# A two-helix minibinder against a Mycenaceae GSKIP domain-containing protein

An arginine stood at the centre of this site, on a target helix between an acidic loop and a stretch of exposed leucines. The target was a GSKIP domain-containing protein from Mycenaceae, and the binder an 86-residue minibinder. All structures and changes in binding described here were computed, and none was measured.

Target sequence: MSGFCGEELRNALTEEAAAIHSFQMTTAEQLRATASVTLLEGRTVSVCLTMSGYSIVDEDGPVFESIEQLLRSASKMYERQRQEALMAALANLSA

Starting binder: HEEEEEEEEEEEEEAREAAREDLEQVRIYKGLLDDLKDKFNKLDPDEQAEARELYEALESELRGSIKIREARILYRKKRARERRRQ

The two are predicted to dock like this:
């Protein structure tokens, strides 16, 4: 039986597969889990989930409530893709 | 020596540039959110009903973009206060 944080992190990354290239669970415990995540731009980060939320172990930064927020903050390519889609949609409304 | 000072100056400049980018993006997205709300409110009721799902999706996306960047801005302010207090 994997830990609560381990199941949550795996499920969250699986649901957000479009935001990343791949992931590999590293540590899966009750109160802490980590995974090696390869971002769309090819950079690899260590994502950590605890009862406090999602963070990146090897980078200084805030803790986020969801994996989506973490990945949008961590991956400039993913956030750029979302911004481009948003701007296209807004331009259609202006027409 | 000089290498350490040069590395510190590079780190400070990168932090300032990141902060400027976050503040600028928050300003842009808040403006876009205001524009979106204004355009939606000017539609008649039938047009609003047709556009509601799209409006809500775009509003959510804009608010999400604002939220991540504001979290980074607040984090940087907290870190700066902690360094000052040692």
């Amino acid at each position: 039986m994997s830990g609560f944080c381990g199941e949550e992190l795996r499920n969250a990354l699986t649901e957000e597969a479009a935001a990343i290239h791949s992931f590999q669970m590293t540590t899966a415990e009750q109160l802490r889990a980590t995974a090696s995540v390869t971002l769309l731009e090819g950079r690899t980060v260590s994502v950590c989930l605890t009862m406090s939320g999602y963070s990146i172990v090897d980078e200084d930064g805030p803790v986020f409530e969801s994996i989506e927020q973490l990945l949008r903050s961590a991956s400039k390519m993913y956030e750029r893709q979302r911004q481009e889609a948003l701007m296209a949609a807004l331009a259609n409304l202006s027409a | 020596h000089e290498e350490e000072e040069e590395e510190e100056e590079e780190e400070e400049e990168e932090a300032r540039e990141a902060a400027r980018e976050d503040l600028e993006q928050v300003r842009i997205y808040k403006g876009l959110l205001d524009d979106l709300k204004d355009k939606f409110n000017k539609l008649d009721p039938d047009e609003q009903a047709e556009a509601r799902e799209l409006y809500e999706a775009l509003e959510s996306e804009l608010r999400g973009s604002i939220k991540i960047r504001e979290a980074r801005i607040l984090y940087r302010k907290k870190r700066a206060r902690e360094r000052r207090r040692q």

That arginine, target R72, met binder E61, S65 and I68. The binder's second helix reached from target L93 to the loop at target D60, while its first helix touched target Q83, M87 and L90. In each round, a script changed the current lead, the best design up to that point.

## 1. L54V/Y75H

Binder L54 rested on target L93, and Y75 lay along target D60, G61 and P62, hydrogen-bonding to D60 and the G61 backbone. The predicted consequence of L54V/Y75H was enhanced binding, and the variant became the current lead. H75 preserved the loop contacts, suggesting that a smaller polar ring sufficed. V54 had no lasting contact and binder L32 left target L90, so the contacts did not explain the gain.

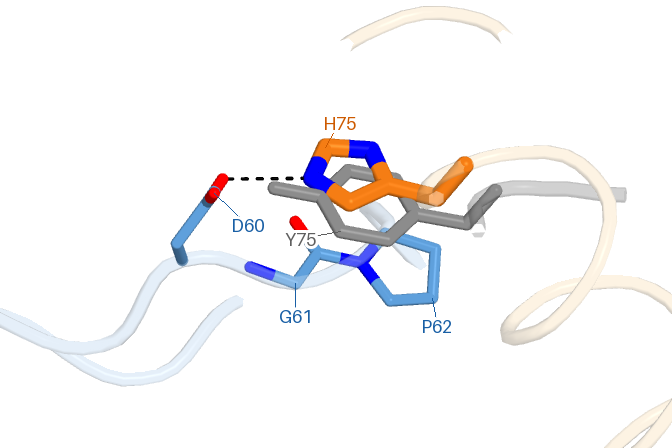
Y75H beside target D60, G61 and P62, with the old side chain gray, the new one orange and target residues blue. The close-ups each come from a single predicted structure, whose polar contacts are dashed; the discussion ignores those that don't recur across predictions.

## 2. Q25N/S60K

Binder Q25 by now only grazed target Q83, and S60 had no stable partner. In silico, Q25N/S60K improved affinity over the current lead and was carried forward. Neither new residue engaged the target. Binder Y55 reached target L93 and K67 regained its salt bridge to target E65, although I68 left target S73. Any benefit was probably indirect.

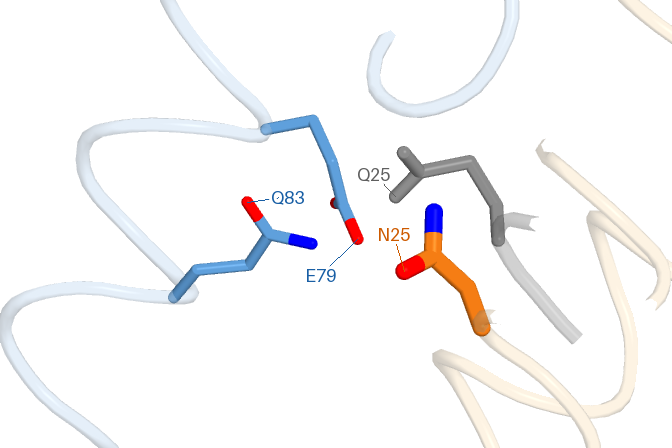
Q25N with target E79 and Q83.

## 3. L32R/L62R

Binder L32 contacted target M87, and L62 target L86. In the L32R/L62R variant, the modelled hold on the target was far weaker. No reliable binding arrangement emerged, plausibly because long, charged side chains were costly to bury against this nonpolar patch.

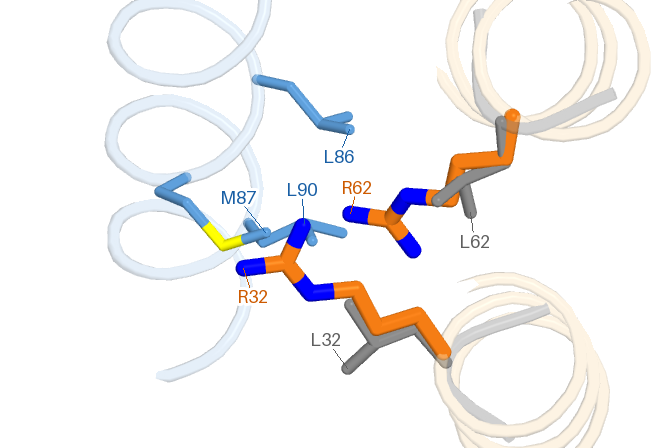
L32R/L62R superimposed on the lead's pose, with target L86, M87 and L90.

## 4. E61Y/G64Q

Binder E61 formed salt bridges with target R72 and R82 and touched L86, despite the like charge of target E68 nearby; binder G64 brushed target R72. After E61Y/G64Q, the binder was predicted to hold on much more loosely than the current lead. Y61 lay against target R72, Q83 and L86 and hydrogen-bonded to R72 and E79, while Q64 bonded to target E68. These contacts apparently could not replace the charge pairing, or the binder's lost contacts with target L93.

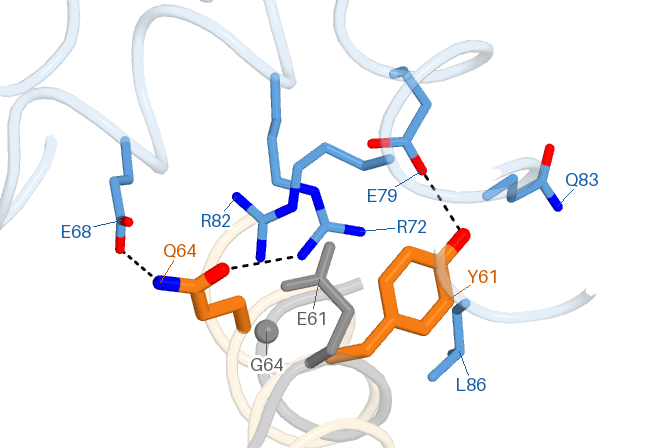
E61Y/G64Q among target E68, R72, E79, R82, Q83 and L86.

## 5. S65G/R69P

Binder S65 hydrogen-bonded to target R72, and R69 paired with target E79. With S65G/R69P came a large predicted impairment of binding. G65 scarcely reached target R72, P69 had no partner, and binder Y55 and L58 left target L93. Glycine and proline both tend to destabilize helices, which may have compounded the loss of polar contacts.

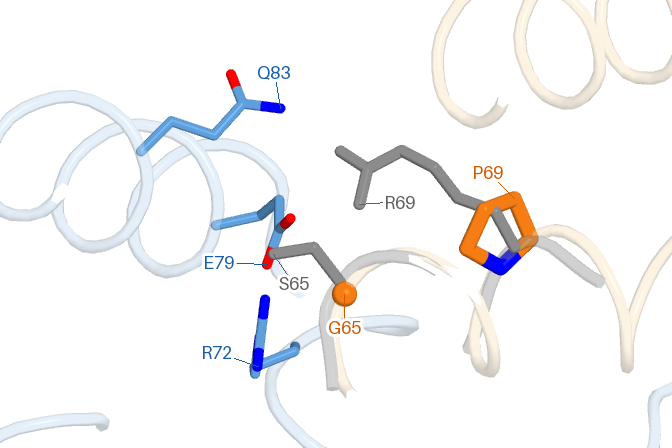
S65G/R69P near target R72, E79 and Q83.

## 6. L58Y/A71I

Binder L58 sat against target A89 and L93, and A71 against target P62 and F64. The computed affinity of L58Y/A71I fell far below that of the current lead. I71 kept the same partners, whereas Y58 traded target L93 for L86. Binder Y55 also lost target L93, and K67 its salt bridge. Either larger side chain might have disturbed a close fit.

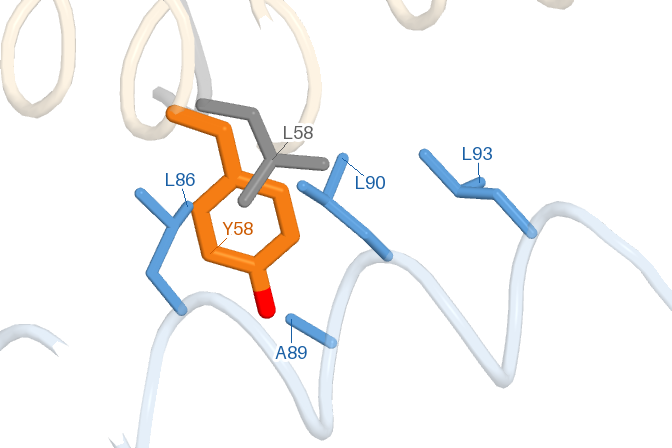
L58Y with target L86, A89, L90 and L93.

## 7. K39E/R69Y

Binder K39 hydrogen-bonded to target S94, while R69 formed its salt bridge with target E79. The K39E/R69Y variant had a weaker predicted hold. E39 made no persistent contact, and Y69 hydrogen-bonded to target E79 and Q83. As in round 5, removing the positive charge opposite target E79 may have contributed.

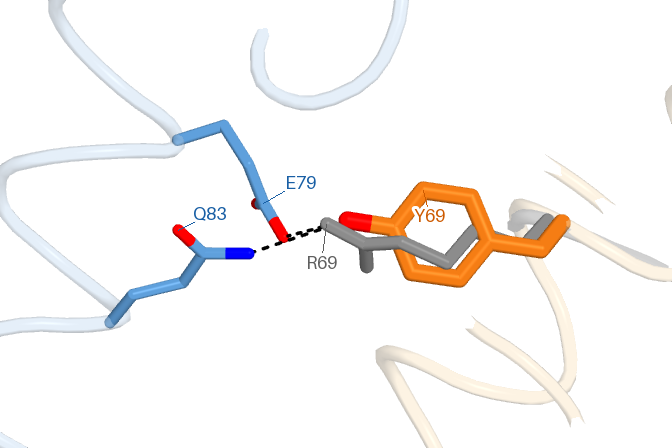
R69Y facing target E79 and Q83.

## 8. Y29T/L36W

Binder Y29 leaned on and hydrogen-bonded to target Q83, and L36 lightly touched target L90 and L93. After Y29T/L36W, the modelled binder held on far less tightly than the current lead. T29 appeared too short to reach its partner. W36 settled on target L90, but binder Y55 and L58 gave way to V54 at target L93, suggesting an unfavorable repacking.

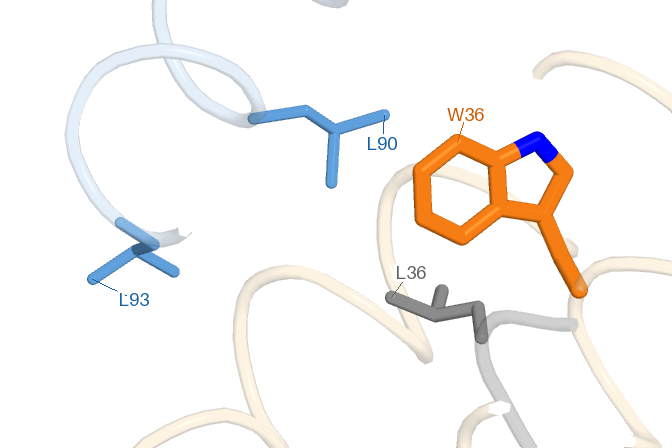
L36W beside target L90 and L93.

## 9. L62Y/H75F

Binder L62 contacted target L86, and H75 hydrogen-bonded to target D60 and G61. L62Y/H75F was predicted to impair binding severely. The complex could not be modelled with confidence. Phenylalanine lacked the hydrogen-bonding groups shared by histidine and tyrosine, and Y62 may have been too bulky; either could have been responsible.

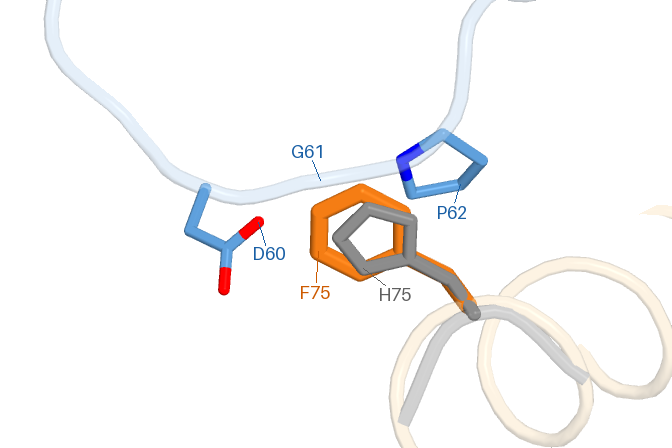
H75F overlaid on the lead's pose, with target D60, G61 and P62.

## 10. Y29H/I68D

Binder Y29 engaged target Q83, and I68 nestled among target F64, Q69 and R72. In silico, the affinity of Y29H/I68D declined steeply relative to the current lead. No dependable pose was found. Burying aspartate beside target F64 was a likely penalty, although the shorter reach of H29 could also have mattered.

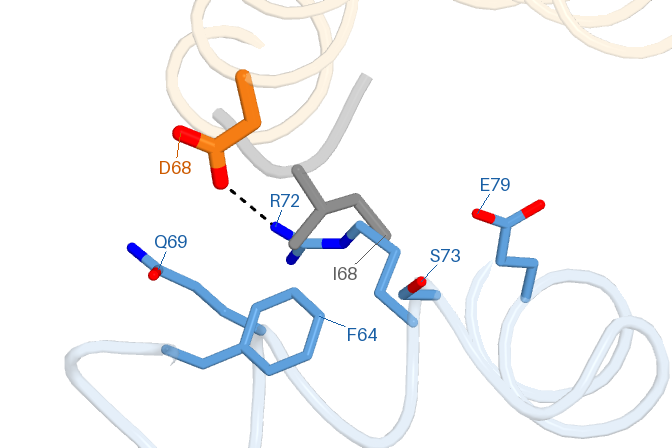
I68D with target F64, Q69, R72, S73 and E79.

## 11. L32F/E61Q

Binder L32 touched target M87, and E61 bridged target R72 and R82. In the L32F/E61Q variant, the expected hold was much weaker. The binder's placement was uncertain. Glutamine retained the shape of glutamate without its charge, again suggesting a need for an acid here, but crowding by F32 could not be excluded.

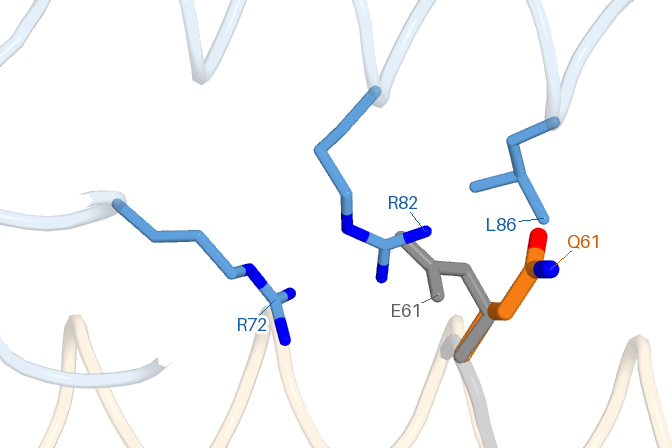
E61Q near target R72, R82 and L86.

## 12. R72F/H75Y

Binder R72 lay on target P62 and hydrogen-bonded to target S73, while H75 held the adjoining loop. After R72F/H75Y, the binder was predicted to grip far more loosely than the current lead. F72 rested on target F64 and S73 without the hydrogen bond, and the binder shifted, losing contacts at target L93. Because Y75 retained the loop hydrogen bonds, as in the starting design, R72F was the likelier cause.

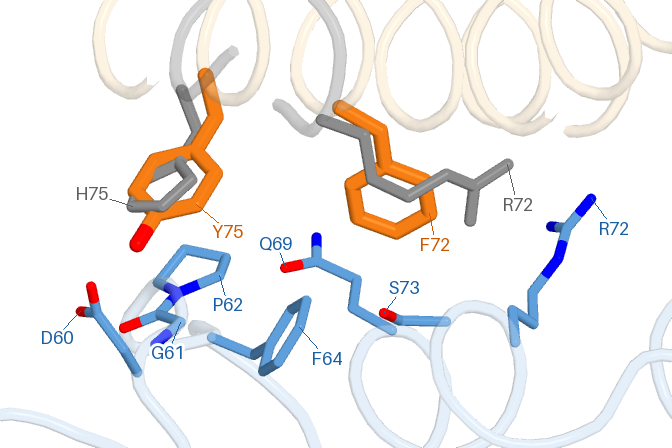
R72F/H75Y with target D60, G61, P62, F64, Q69, R72 and S73.

## 13. E61R/K67R

Binder E61 paired with target R72 and R82, while K67 paired with target E65 and touched Q69. The computed result of E61R/K67R was a large loss of binding. No credible complex was obtained. K67R conserved its charge, whereas E61R put a positive charge where the target's arginines would probably repel it.

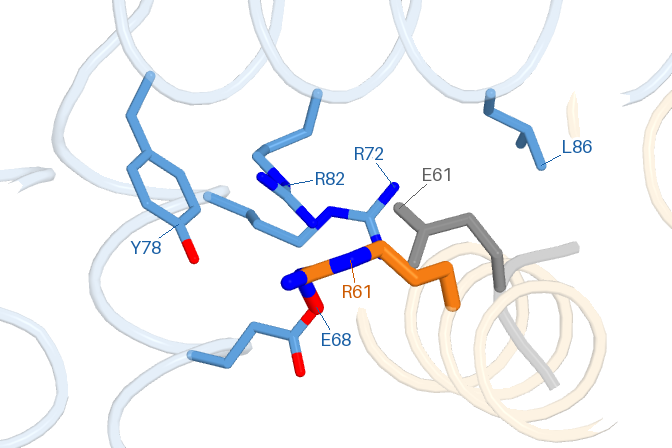
E61R with target E68, R72, Y78, R82 and L86.

## 14. A51R/L62I

Binder A51 had no regular contact with the target, and L62 rested on target L86. Predicted affinity rose with A51R/L62I, which became the current lead. R51 remained unengaged and I62 kept target L86. Binder Y29 gained target L86 and L32 recovered target L90, although L58 left target A89. Isoleucine may have let the first helix settle more closely, but its effect was not isolated.

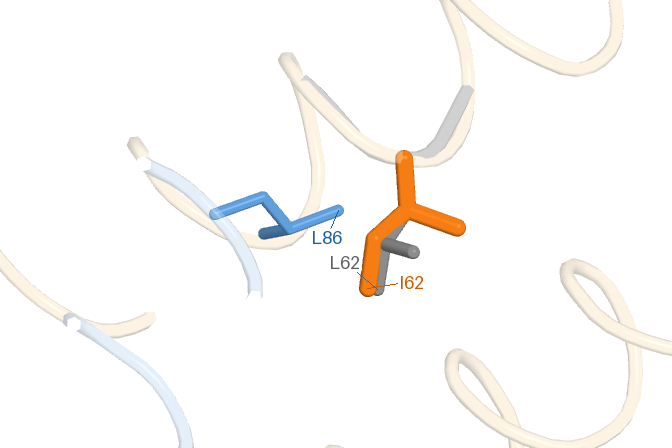
L62I against target L86.

## 15. A71G/R79K

Binder A71 touched target P62 and F64, and R79 formed a salt bridge with target D60. The modelled hold of A71G/R79K was far weaker. K79 kept the bridge, but G71 lost its contacts, binder I68 left target F64, and H75 no longer hydrogen-bonded to target D60. Removing the alanine's methyl group may have loosened this whole end of the interface.

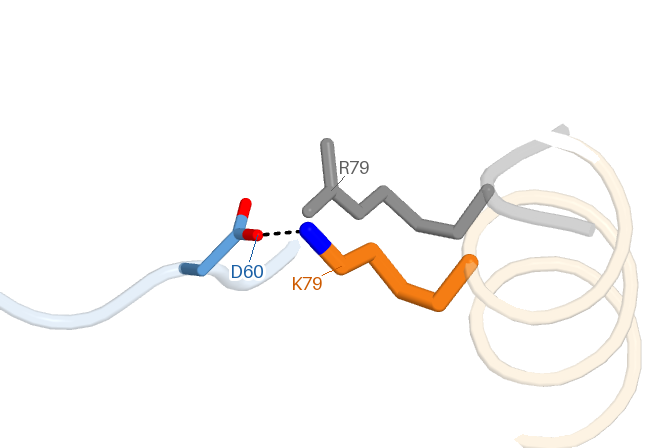
R79K opposite target D60.

## 16. L23E/I68L

Binder L23 had no consistent partner, while I68 contacted target F64, Q69 and R72. After L23E/I68L, the binder was predicted to hold on about as tightly as the current lead, which was retained. E23 stayed unengaged. L68 touched target R72 and S73 and made a backbone hydrogen bond with Q69, though both it and binder A71 lost target F64. A similarly sized nonpolar residue thus seemed acceptable.

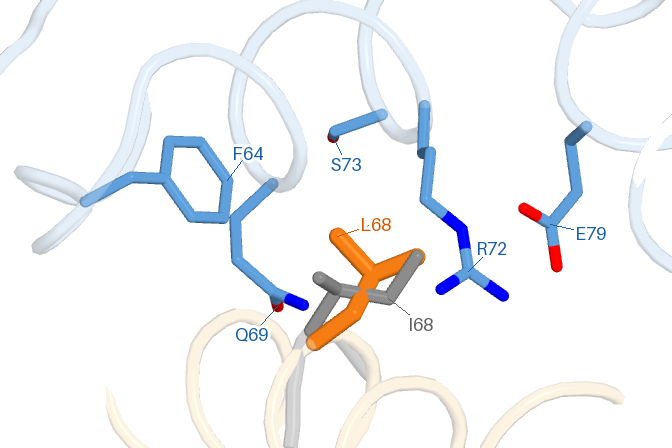
L68, introduced by I68L, among target F64, Q69, R72, S73 and E79.

## 17. E21D/R76Y

Neither binder E21 nor R76 made sustained contact with the target. E21D/R76Y impaired predicted binding and was set aside. The replacements were equally unengaged; binder S65 lost its hydrogen bond to target R72, while H75 gained one to the target D60 backbone. These small shifts offered no clear explanation.

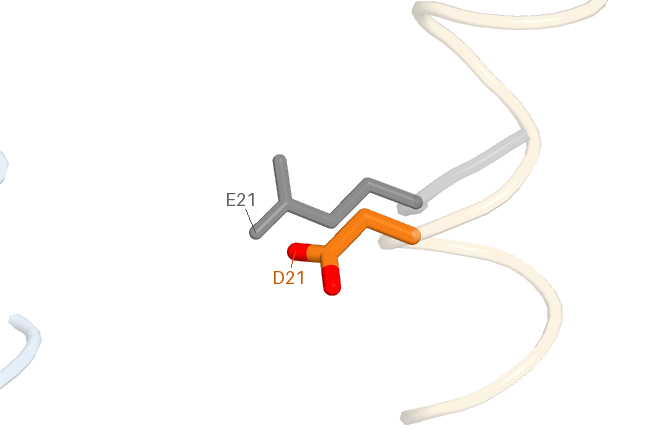
E21D, with no target residue near enough to be drawn.

## What the target wants from a binder

The best design came from round 14 and carried Q25N/A51R/L54V/S60K/L62I/Y75H. It had a confidently modelled interface and was predicted to bind far better than the starting design.

Final binder: HEEEEEEEEEEEEEAREAAREDLENVRIYKGLLDDLKDKFNKLDPDEQAERREVYEALEKEIRGSIKIREARILHRKKRARERRRQ

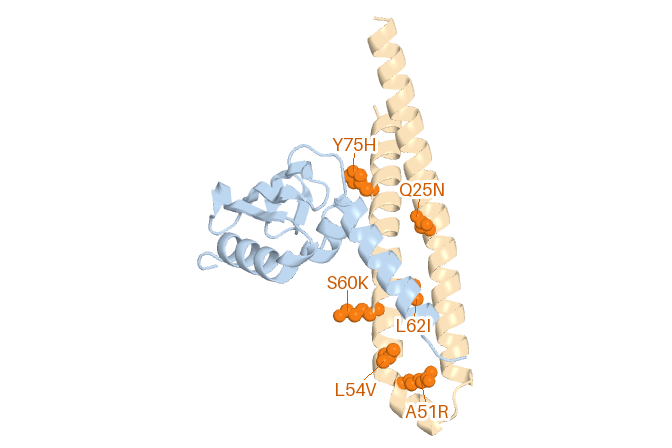
The whole final complex, with the target pale blue, the binder pale orange and side chains differing from the start as orange spheres.

Because changes came in pairs, preferences at single positions remained inferences. At the centre, the predictions favored an acid at binder position 61 facing target R72 and R82, supported by a hydrogen bond from binder S65. They favored positive charges at binder 67, 69 and 79, opposite target E65, E79 and D60. Around the loop, they favored isoleucine or leucine at binder 68, alanine at 71, arginine at 72 and a hydrogen-bonding ring at 75, with histidine in the best design.

Along target L86, M87, L90 and L93, the models preferred medium-sized aliphatic residues at binder 32, 58 and 62, flanked by binder Y55 on target L93 and Y29 on target Q83. They argued against placing charges or bulkier rings at those aliphatic positions, removing the acid at binder 61, and introducing glycine or proline into the main contact helix.